# Designing an antibody Fv against FlaR

The target is the DNA topology modulation protein FlaR from Listeria kieliensis: MMKIWMIGSVASGKTTLARKWQQELGIPYFELDIFVHGPKEDRFKRSKKEQWHEIKEMDKAGNWIVEGTYRESYHDLFRLADWVIFLDPPLALRKKRIWRRYLKQKWGLEKSHYSSNLKMLQAMYRWTKAFEKNRPAFLEMLERDSNHYICIQDETELEPLLEHLKDSLSKKMTEKD

The starting Fv, numbered sequentially along each chain: VH: QVQLVQSGAEVKKPGSSVKVSCKASGGTISSSRFSWVRQAPGQGLEWMGWINSYIGKTNYAQKFQGRVIITADESSNTAYMELNSLKSEDTAVYYCAKNVPTEIRGLWIYKNPGFIIWGQGTMVTVSS VL: DIVLTQTPLSLPVSLGDQASISCRSSQSLVSSSGITRLHWYLQKPGQSPKLLIYKVSNRASGVPDRFSGSGSGTDFTLKISRVEAEDLGVYFCSQDDEDFRVTFGAGTKLELK

Computed backbone of the complex, before any changes:
């Protein structure tokens, strides 16, 4: 089974990693934020039951990569995931990435979007601070509730695991035939 | 490879205290708990408690609550267990123990196992 | 809190015999995430305990495949398909709960007849 949850704080690089692995493993990729808010751009959260329904629909694929932060509403995702990958680059790097994202948006946006982007910048730093405060409890949860978990600071550390999973996927397809 | 080396045997009088050390060496270790387990002569294993210095938390078995103090010194990579108000029933071998992550192709994977690494044990004899 | 009851407490065997050791818990060991943290250790005379089986059925590194673990809920079994001299000693089951508190069974002494 290859059910992978890529988890991290804002600007951890989890989306980039998930898309790379989708291409290399040939399995479906999903974003938890879409399950939480749906595809509409201005929407509030789905209920816990609705979020879980979307996760159960995703699980029908058999193998999957899902990326997103932890939310209590889908805690039971730990029951489905074979692998939890905590992408945890250094705090300074994450802060720099948030700042760079803000600058890119500022240069490409109108003035009214600039005001909205500044509030988002402040929110992202606030979320980063809250994550660091809760880190000990988060790490205990990974130990308690995940089947397998890996903590890494840089995505290149995962290349041995990616090759291991490629071998496992090829072997299972041969055995089914 | 992680190794746990404990302090030497001790003989104590009832009512006194003992402090056993457990030094970790070798290998890279993510944050993990240092646990203490004791074994009276001819008896089974009895978990006493643990410390996780990364999160600053301790947890003690109810039987030892109020008598045991588990601490850690990160600069020396050493955990300590202090047992107070010793009785003859506290005569035992005291072990420190830890989990260690599993390695696949140079990557450390946490499978949530039991105690993989044990110290050699420290005999504490309480007699008058 | 959780009590683990091992049977038998003493198991005399001849080399080559199959051995089976039971561990029963006072409550279900299945966590809220579906994980069961029931482990088995072997302690040979004069040695520290050594992990054999973790999470019910997973052999630790270097453990021969003649050792197997099984069970669910409250009832767990360790089996040795062909006992060898190096297998003699005391076997302990162990669990850790959602707060990582640990309890052990009383032990089963595997010894020659």
């Amino acid at each position: 089974m290859m059910k992978i949850w890529m988890i991290g704080s804002v600007a951890s690089g989890k989306t980039t990693l998930a898309r790379k692995w989708q291409q290399e493993l040939g399995i479906p990729y999903f974003e938890l934020d879409i399950f939480v808010h749906g595809p509409k751009e201005d929407r509030f959260k789905r209920s816990k039951k609705e979020q879980w329904h979307e996760i159960k629909e995703m699980d029908k694929a058999g193998n999957w990569i899902v990326e997103g932060t932890y939310r209590e509403s889908y805690h039971d995702l730990f029951r489905l995931a074979d692998w939890v990958i905590f992408l945890d680059p250094p705090l300074a790097l994450r802060k720099k990435r948030i700042w760079r994202r803000y600058l890119k948006q500022k240069w490409g946006l109108e003035k009214s979007h600039y005001s909205s982007n500044l509030k988002m910048l402040q929110a992202m730093y606030r979320w980063t601070k809250a994550f660091e405060k809760n880190r000990p409890a988060f790490l205990e949860m990974l130990e308690r509730d995940s089947n397998h978990y890996i903590c890494i600071q840089d995505e290149t550390e995962l290349e041995p695991l990616l090759e291991h999973l490629k071998d496992s996927l090829s072997k299972k397809m041969t055995e089914k035939d | 490879q992680v190794q746990l080396v404990q302090s030497g045997a001790e003989v104590k009088k009832p009512g006194s205290s003992v402090k056993v050390s457990c030094k970790a060496s070798g290998g890279t270790i993510s944050s993990s708990r240092f646990s203490w387990v004791r074994q009276a002569p001819g008896q089974g294993l009895e978990w006493m408690g643990w410390i996780n210095s990364y999160i600053g938390k301790t947890n003690y078995a109810q039987k030892f609550q109020g008598r045991v103090i588990i601490t850690a010194d990160e600069s020396s990579n050493t955990a300590y267990m202090e047992l107070n108000s010793l009785k003859s029933e506290d005569t035992a071998v005291y072990y420190c123990a830890k989990n260690v992550p599993t390695e696949i192709r140079g990557l450390w994977i946490y499978k949530n196992p039991g105690f993989i690494i044990w110290g050699q044990g420290t005999m504490v004899t309480v007699s008058s | 809190d959780i009590v683990l009851t091992q049977t038998p407490l003493s198991l005399p065997v001849s080399l080559g015999d199959q051995a089976s050791i039971s561990c029963r818990s006072s409550q279900s060991l299945v966590s809220s995430s579906g994980i069961t943290r029931l482990h088995w250790y072997l302690q040979k005379p004069g040695q520290s305990p050594k992990l054999l089986i973790y999470k019910v059925s997973n052999r630790a590194s270097g453990v021969p495949d003649r050792f197997s673990g099984s069970g669910s809920g409250t009832d767990f079994t360790l089996k040795i398909s062909r006992v060898e001299a190096e297998d003699l000693g005391v076997y302990f089951c162990s669990q850790d709960d959602e707060d990582f508190r640990v309890t052990f069974g009383a032990g089963t002494k595997l010894e020659l007849k």

All structures and binding effects here are computed predictions, not laboratory measurements.

## Round 1: VH I55R, VL G34S, VL F100Y

VH Ile55 rests on the target's Pro136, VL Gly34 grazes its Arg79, and VL Phe100 lies against its Glu143 and Arg144. What happens when all three become more polar?

Predicted binding is much weaker. No reliable pose emerges, so the contacts cannot identify a cause.

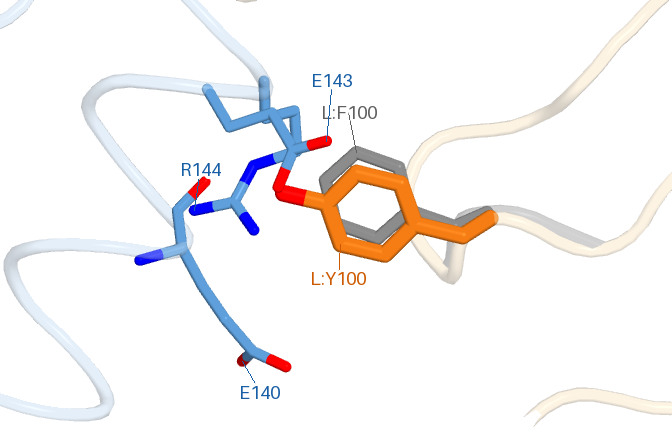
VL F100Y, overlaid on the earlier pose near Glu140, Glu143 and Arg144, with the old side chain gray, the new orange and the target blue. Only one of the repeated predictions is pictured each time, with dashes for its possible hydrogen bonds; only those that persist from model to model count as bonds in the text.

## Round 2: VH Y54N, I109F, Y110K

VH Tyr54 touches FlaR's Leu139, VH Ile109 meets Trp83 and Ile150, and VH Tyr110 pairs backbones with Tyr149. How does moving the aromatic bulk around affect the fit?

The model gives weaker binding. VH Asn54 loses contact, VH Phe109 additionally reaches Leu161 and His164, and VH Lys110 keeps the backbone bond while adding Cys151. These contacts do not explain the decline.

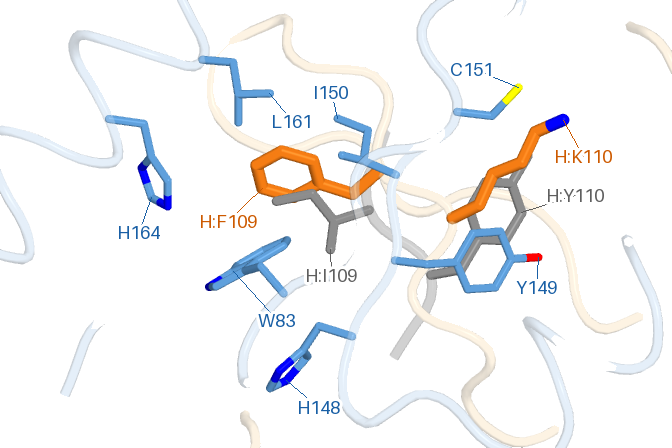
VH I109F and Y110K beside the target's Trp83, Tyr149 and Ile150.

## Round 3: VH Y54N, VH I116T, VL F100L

VH Tyr54 sits on FlaR's Leu139, VL Phe100 covers Glu143 and Arg144, and VH Ile116 has no lasting contact. What do smaller side chains do here?

Predicted binding strengthens, and this design becomes the template for further substitutions. VH Asn54 and Thr116 stay off the target, VL Leu100 retains Glu143, and VH Leu107 gains Glu157 and Pro160. The CDR-H3 loop may seat better, though no substitution can be credited alone.

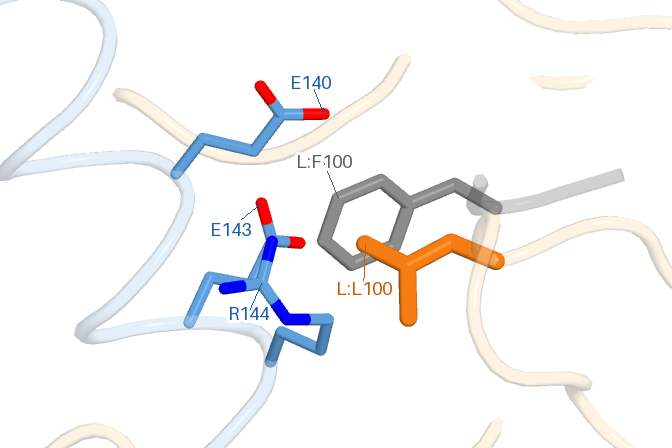
VL F100L near the target's Glu140, Glu143 and Arg144.

## Round 4: VH R105F, VH Y110I, VL I35D

VH Arg105 forms a salt bridge with FlaR's Asp167, VH Tyr110 lies along Tyr149, and VL Ile35 contacts Asp145 and Ser146. How much do these side chains matter?

Computed binding falls sharply, with no dependable pose. Phenylalanine cannot form the salt bridge, and an aspartate beside the target's Asp145 could be repelled.

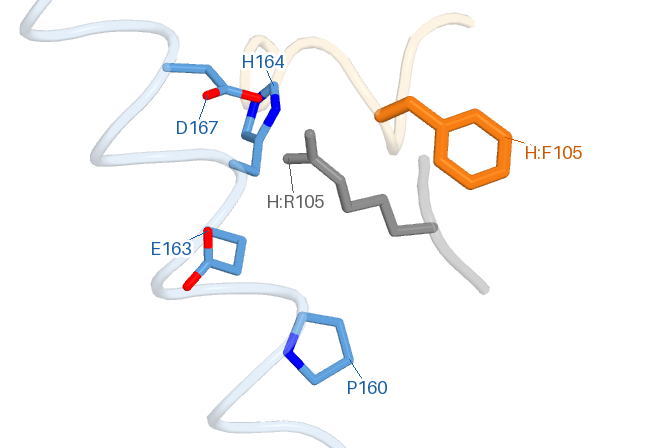
VH R105F, overlaid on the earlier pose near the target's Pro160, His164 and Asp167.

## Round 5: VH I109F, VH N112D, VL G34N

VH Ile109 touches FlaR's Trp83, VH Asn112 hydrogen-bonds to the backbone of Glu143 and Ser146, and VL Gly34 skims Arg79. What follows from added bulk and a negative charge?

Predicted binding is far weaker, and the pose is uncertain. Aspartate lacks asparagine's side-chain hydrogen-bond donor and would face an acidic patch, one plausible cause.

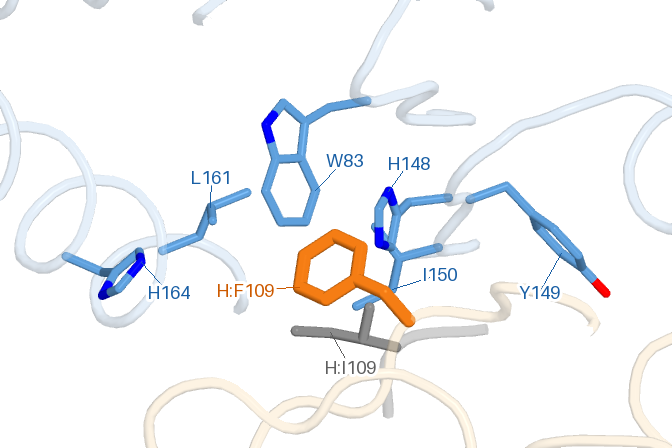
VH I109F near the target's Trp83, His148 and Ile150.

## Round 6: VH T102D, VH W108N, VL S32G

VH Thr102 has no regular partner, VH Trp108 brushes FlaR's Tyr149 and Ile150, and VL Ser32 bonds to Arg79 through its backbone. What comes of changing side chains so lightly engaged?

Stronger binding is predicted, making this the new template. The three positions keep their roles, while VH Ile104 gains Pro160, VH Leu107 gains Leu158 and VH Ile109 gains His148. The benefit may come indirectly, through loop shape.

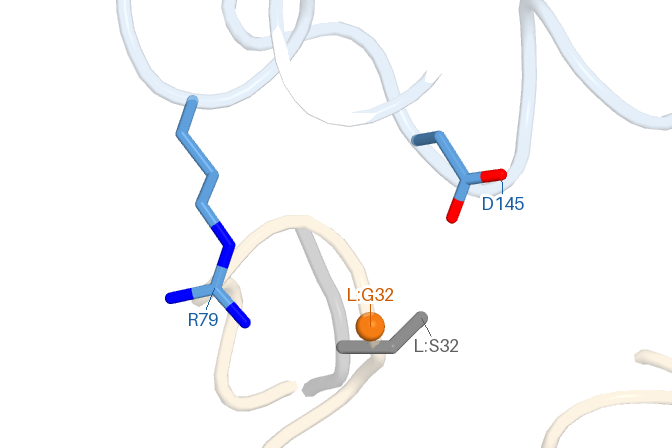
VL S32G near the target's Arg79 and Asp145.

## Round 7: VH I104L, VH K111M, VL S33R

VH Ile104 meets FlaR's Pro160 and His164, VH Lys111 touches His148, and VL Ser33 hydrogen-bonds to Asp145. How does the interface take these replacements?

Modelled binding weakens greatly. VH Leu104 loses Pro160, VH Met111 adds Trp83, and VL Arg33 abandons Asp145 for a salt bridge with Glu72, taking over the Arg79 bond from VL Gly32. The long arginine may displace a loop that serine held in place.

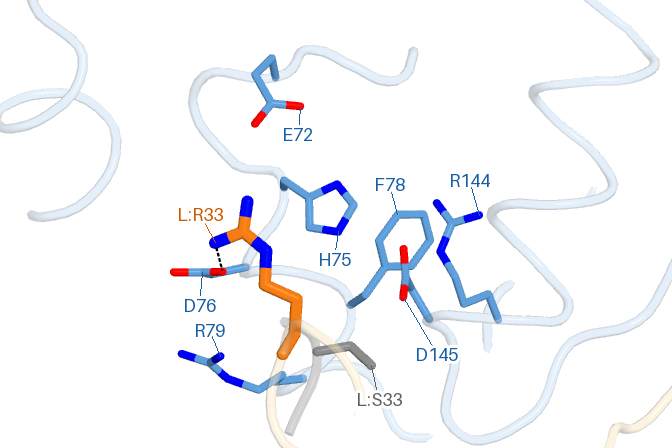
VL S33R among the target's Glu72, His75, Arg79 and Asp145.

## Round 8: VH R105K, VH L107N, VL G32P

VH Arg105 pairs with FlaR's Asp167, VH Leu107 nestles among Ile150, Leu158 and Leu161, and VL Gly32 bonds to Arg79. Can lysine, asparagine and proline do the same jobs?

Predicted binding drops steeply. VL Pro32 keeps its bond, but VH Lys105 loses the salt bridge despite its charge. VH Asn107 trades some packing for hydrogen bonds to the target's backbone, probably a poor exchange in a hydrophobic pocket.

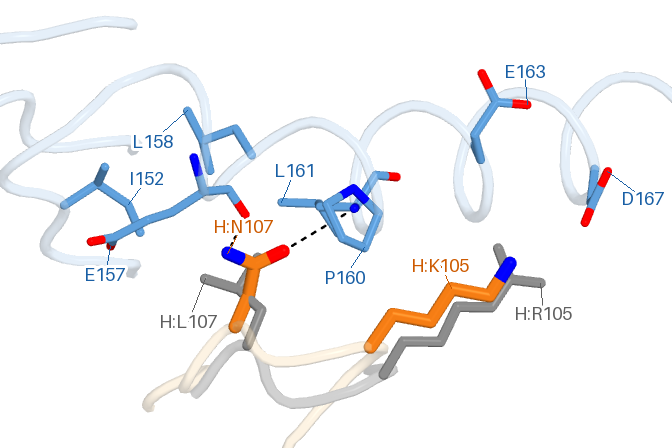
VH L107N and R105K near the target's Leu158, Leu161 and Asp167.

## Round 9: VH I55D, VL G32E, VL L100Y

VH Ile55 covers FlaR's Pro136, Leu139 and Glu140, VL Gly32 holds Arg79, and VL Leu100 contacts Glu143 and Arg144. What do two acids and a tyrosine bring?

They bring much weaker predicted binding. VL Glu32 keeps the backbone bond, but VH Asp55 disengages, VL Tyr100 makes only glancing contact, and VH Lys57 loses its salt bridge to Glu140. Charge repulsion along this acidic helix is a likely contributor.

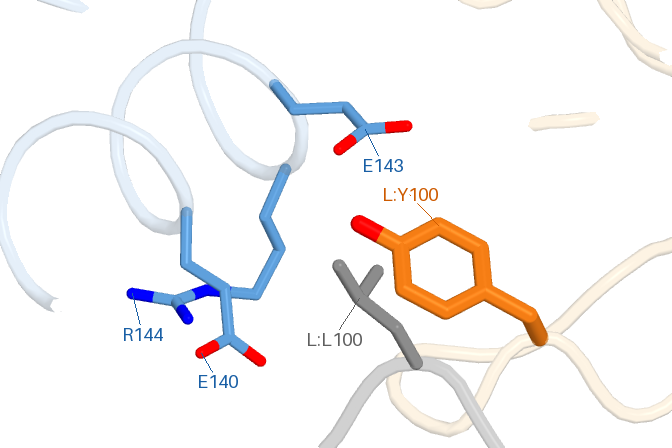
VL L100Y near the target's Glu140, Glu143 and Arg144.

## Round 10: VH I104T, R105P, N112S

VH Ile104 and Arg105 grip FlaR's helix between Pro160 and Asp167, while VH Asn112 bonds to the backbone of Glu143. Will shorter residues serve?

The computed affinity is far lower. VH Thr104 keeps only His164, and VH Pro105 and Ser112 have no stable contacts, suggesting that reach matters here.

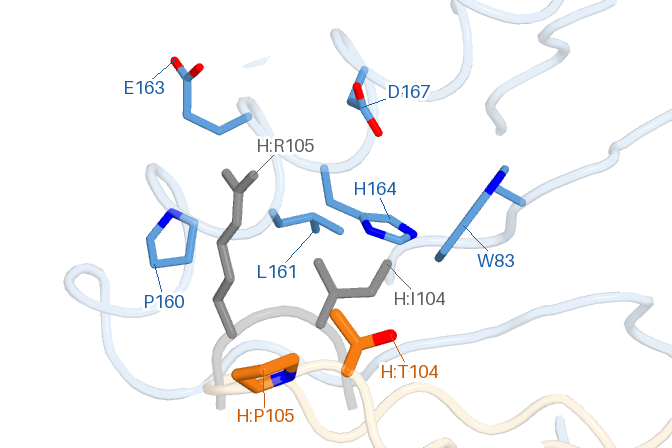
VH I104T and R105P near the target's Pro160, His164 and Asp167.

## Round 11: VH I55F, K57N, N112V

VH Ile55 lies over FlaR's Pro136, Leu139 and Glu140, VH Lys57 pairs with Glu140, and VH Asn112 bonds to Glu143. What happens with a less polar set?

Binding is predicted to be much weaker. VH Phe55 shifts toward Arg135, VH Asn57 offers Glu140 a hydrogen bond in place of the salt bridge, and VH Val112 loses contact. Extra nonpolar surface apparently cannot replace these polar anchors.

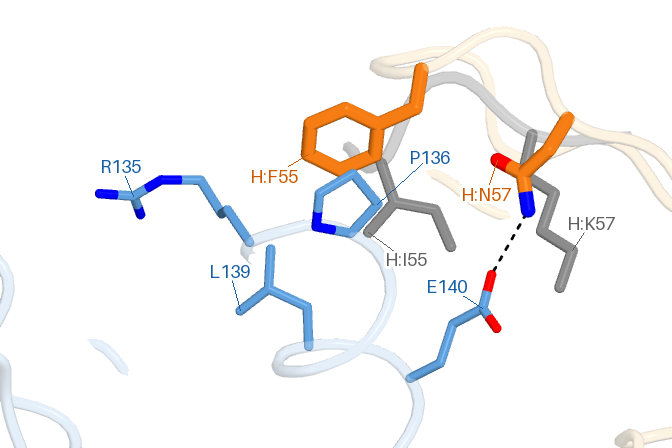
VH I55F and K57N beside the target's Arg135, Pro136, Leu139 and Glu140.

## Round 12: VH I109V, VH Y110W, VL E98R

VH Ile109 contacts FlaR's Trp83, His148 and Ile150, and VH Tyr110 pairs with Tyr149. VL Glu98 forms a salt bridge with Arg144 but lies near Asp145. What do two size changes and a charge reversal add up to?

Predicted binding is essentially unchanged, and the template stays. VH Val109 loses His148, VH Trp110 preserves the pairing, and VL Arg98 scarcely meets Arg144. Relief from repulsion by Asp145 may offset the lost salt bridge.

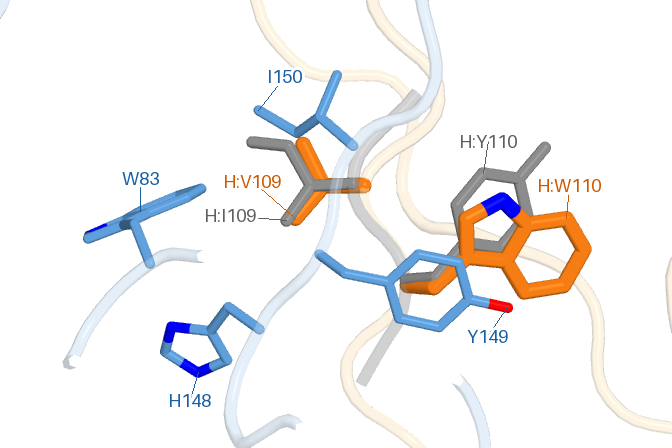
VH I109V and Y110W beside the target's Trp83, Tyr149 and Ile150.

## Round 13: VH R33K, I104S, R105H

VH Arg33 and Arg105 form salt bridges with FlaR's Glu143 and Asp167, and VH Ile104 rests on Pro160 and His164. How do lysine, serine and histidine compare?

The model predicts a large loss of binding. VH Lys33 keeps its bridge, but VH Ser104 lets go and VH His105 merely brushes Pro160. Losing hold of that helix is the likeliest explanation.

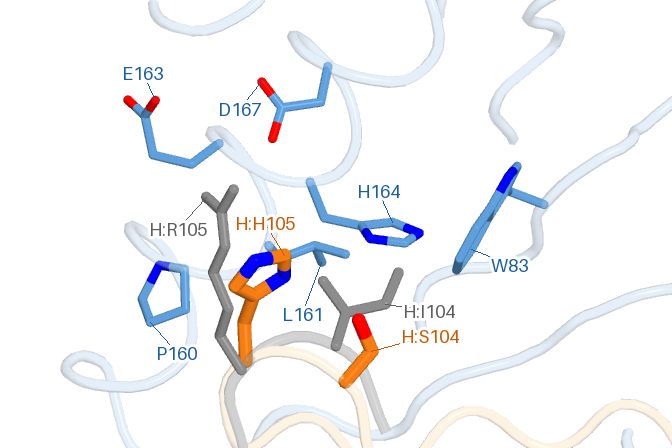
VH R105H and I104S near the target's Pro160, His164 and Asp167.

## Round 14: VH E103T, I109Y, K111A

VH Glu103 has no steady partner, VH Ile109 sits against FlaR's Trp83, His148 and Ile150, and VH Lys111 touches His148. What comes of removing two charges and adding a ring?

Predicted binding grows stronger, and the substitutions are kept. VH Thr103 remains free, VH Tyr109 and Ala111 keep the same partners, and VH Ile104 trades Pro160 for Trp83. A smaller neighbour may make room for the ring, but the contacts do not settle this.

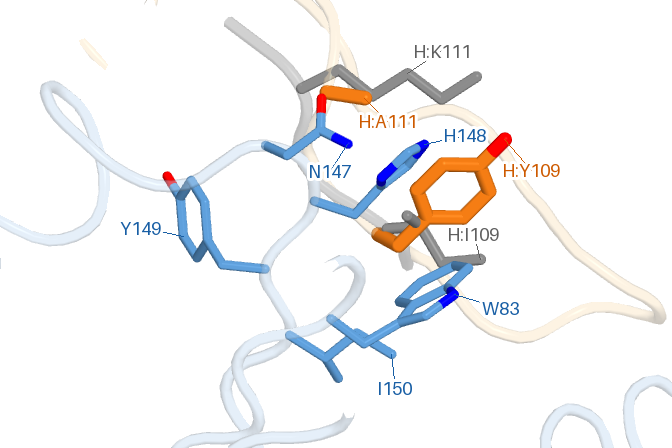
VH I109Y and K111A beside the target's Trp83, His148 and Ile150.

## What FlaR wants from a binder

The best design combines rounds 3, 6 and 14, with much stronger predicted binding than the start and a confidently modelled interface: VH: QVQLVQSGAEVKKPGSSVKVSCKASGGTISSSRFSWVRQAPGQGLEWMGWINSNIGKTNYAQKFQGRVIITADESSNTAYMELNSLKSEDTAVYYCAKNVPDTIRGLNYYANPGFTIWGQGTMVTVSS VL: DIVLTQTPLSLPVSLGDQASISCRSSQSLVSGSGITRLHWYLQKPGQSPKLLIYKVSNRASGVPDRFSGSGSGTDFTLKISRVEAEDLGVYFCSQDDEDLRVTFGAGTKLELK

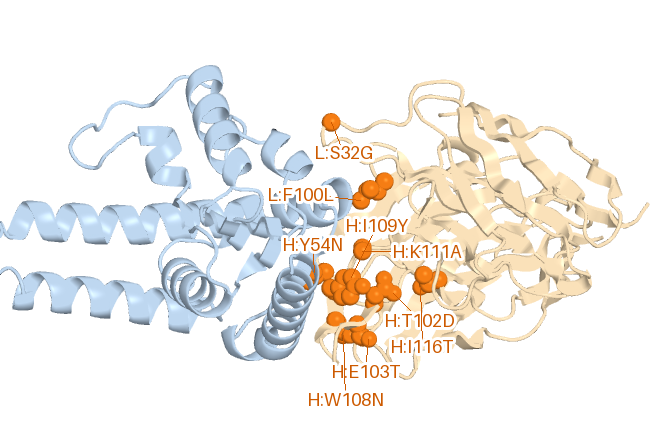
The final complex, with FlaR pale blue, the Fv pale orange and side chains that differ from the start as orange spheres.

The predictions favor a largely hydrophobic CDR-H3 against FlaR's strands and adjoining helix: VH Ile104 on Trp83 and His164, VH Leu107 among Ile150, Leu158 and Leu161, and VH Tyr109 over Trp83 and His148. VH position 110 pairs backbones with Tyr149 and appears to accept tyrosine or tryptophan.

Around this core, they favor positive charges at VH Arg33, Lys57 and Arg105, facing the target's Glu143, Glu140 and Asp167. Hydrogen bonds from VH Asn112 and VL Ser33, and aliphatic packing from VH Ile55 and VL Ile35 and Leu100, round out the fit.

They argue against acids facing acidic patches, polar residues at VH 107, tyrosine at VL 100, and replacing VH Ile55, Ile104, Arg105 or Asn112. Because substitutions always come in groups, each preference remains an inference.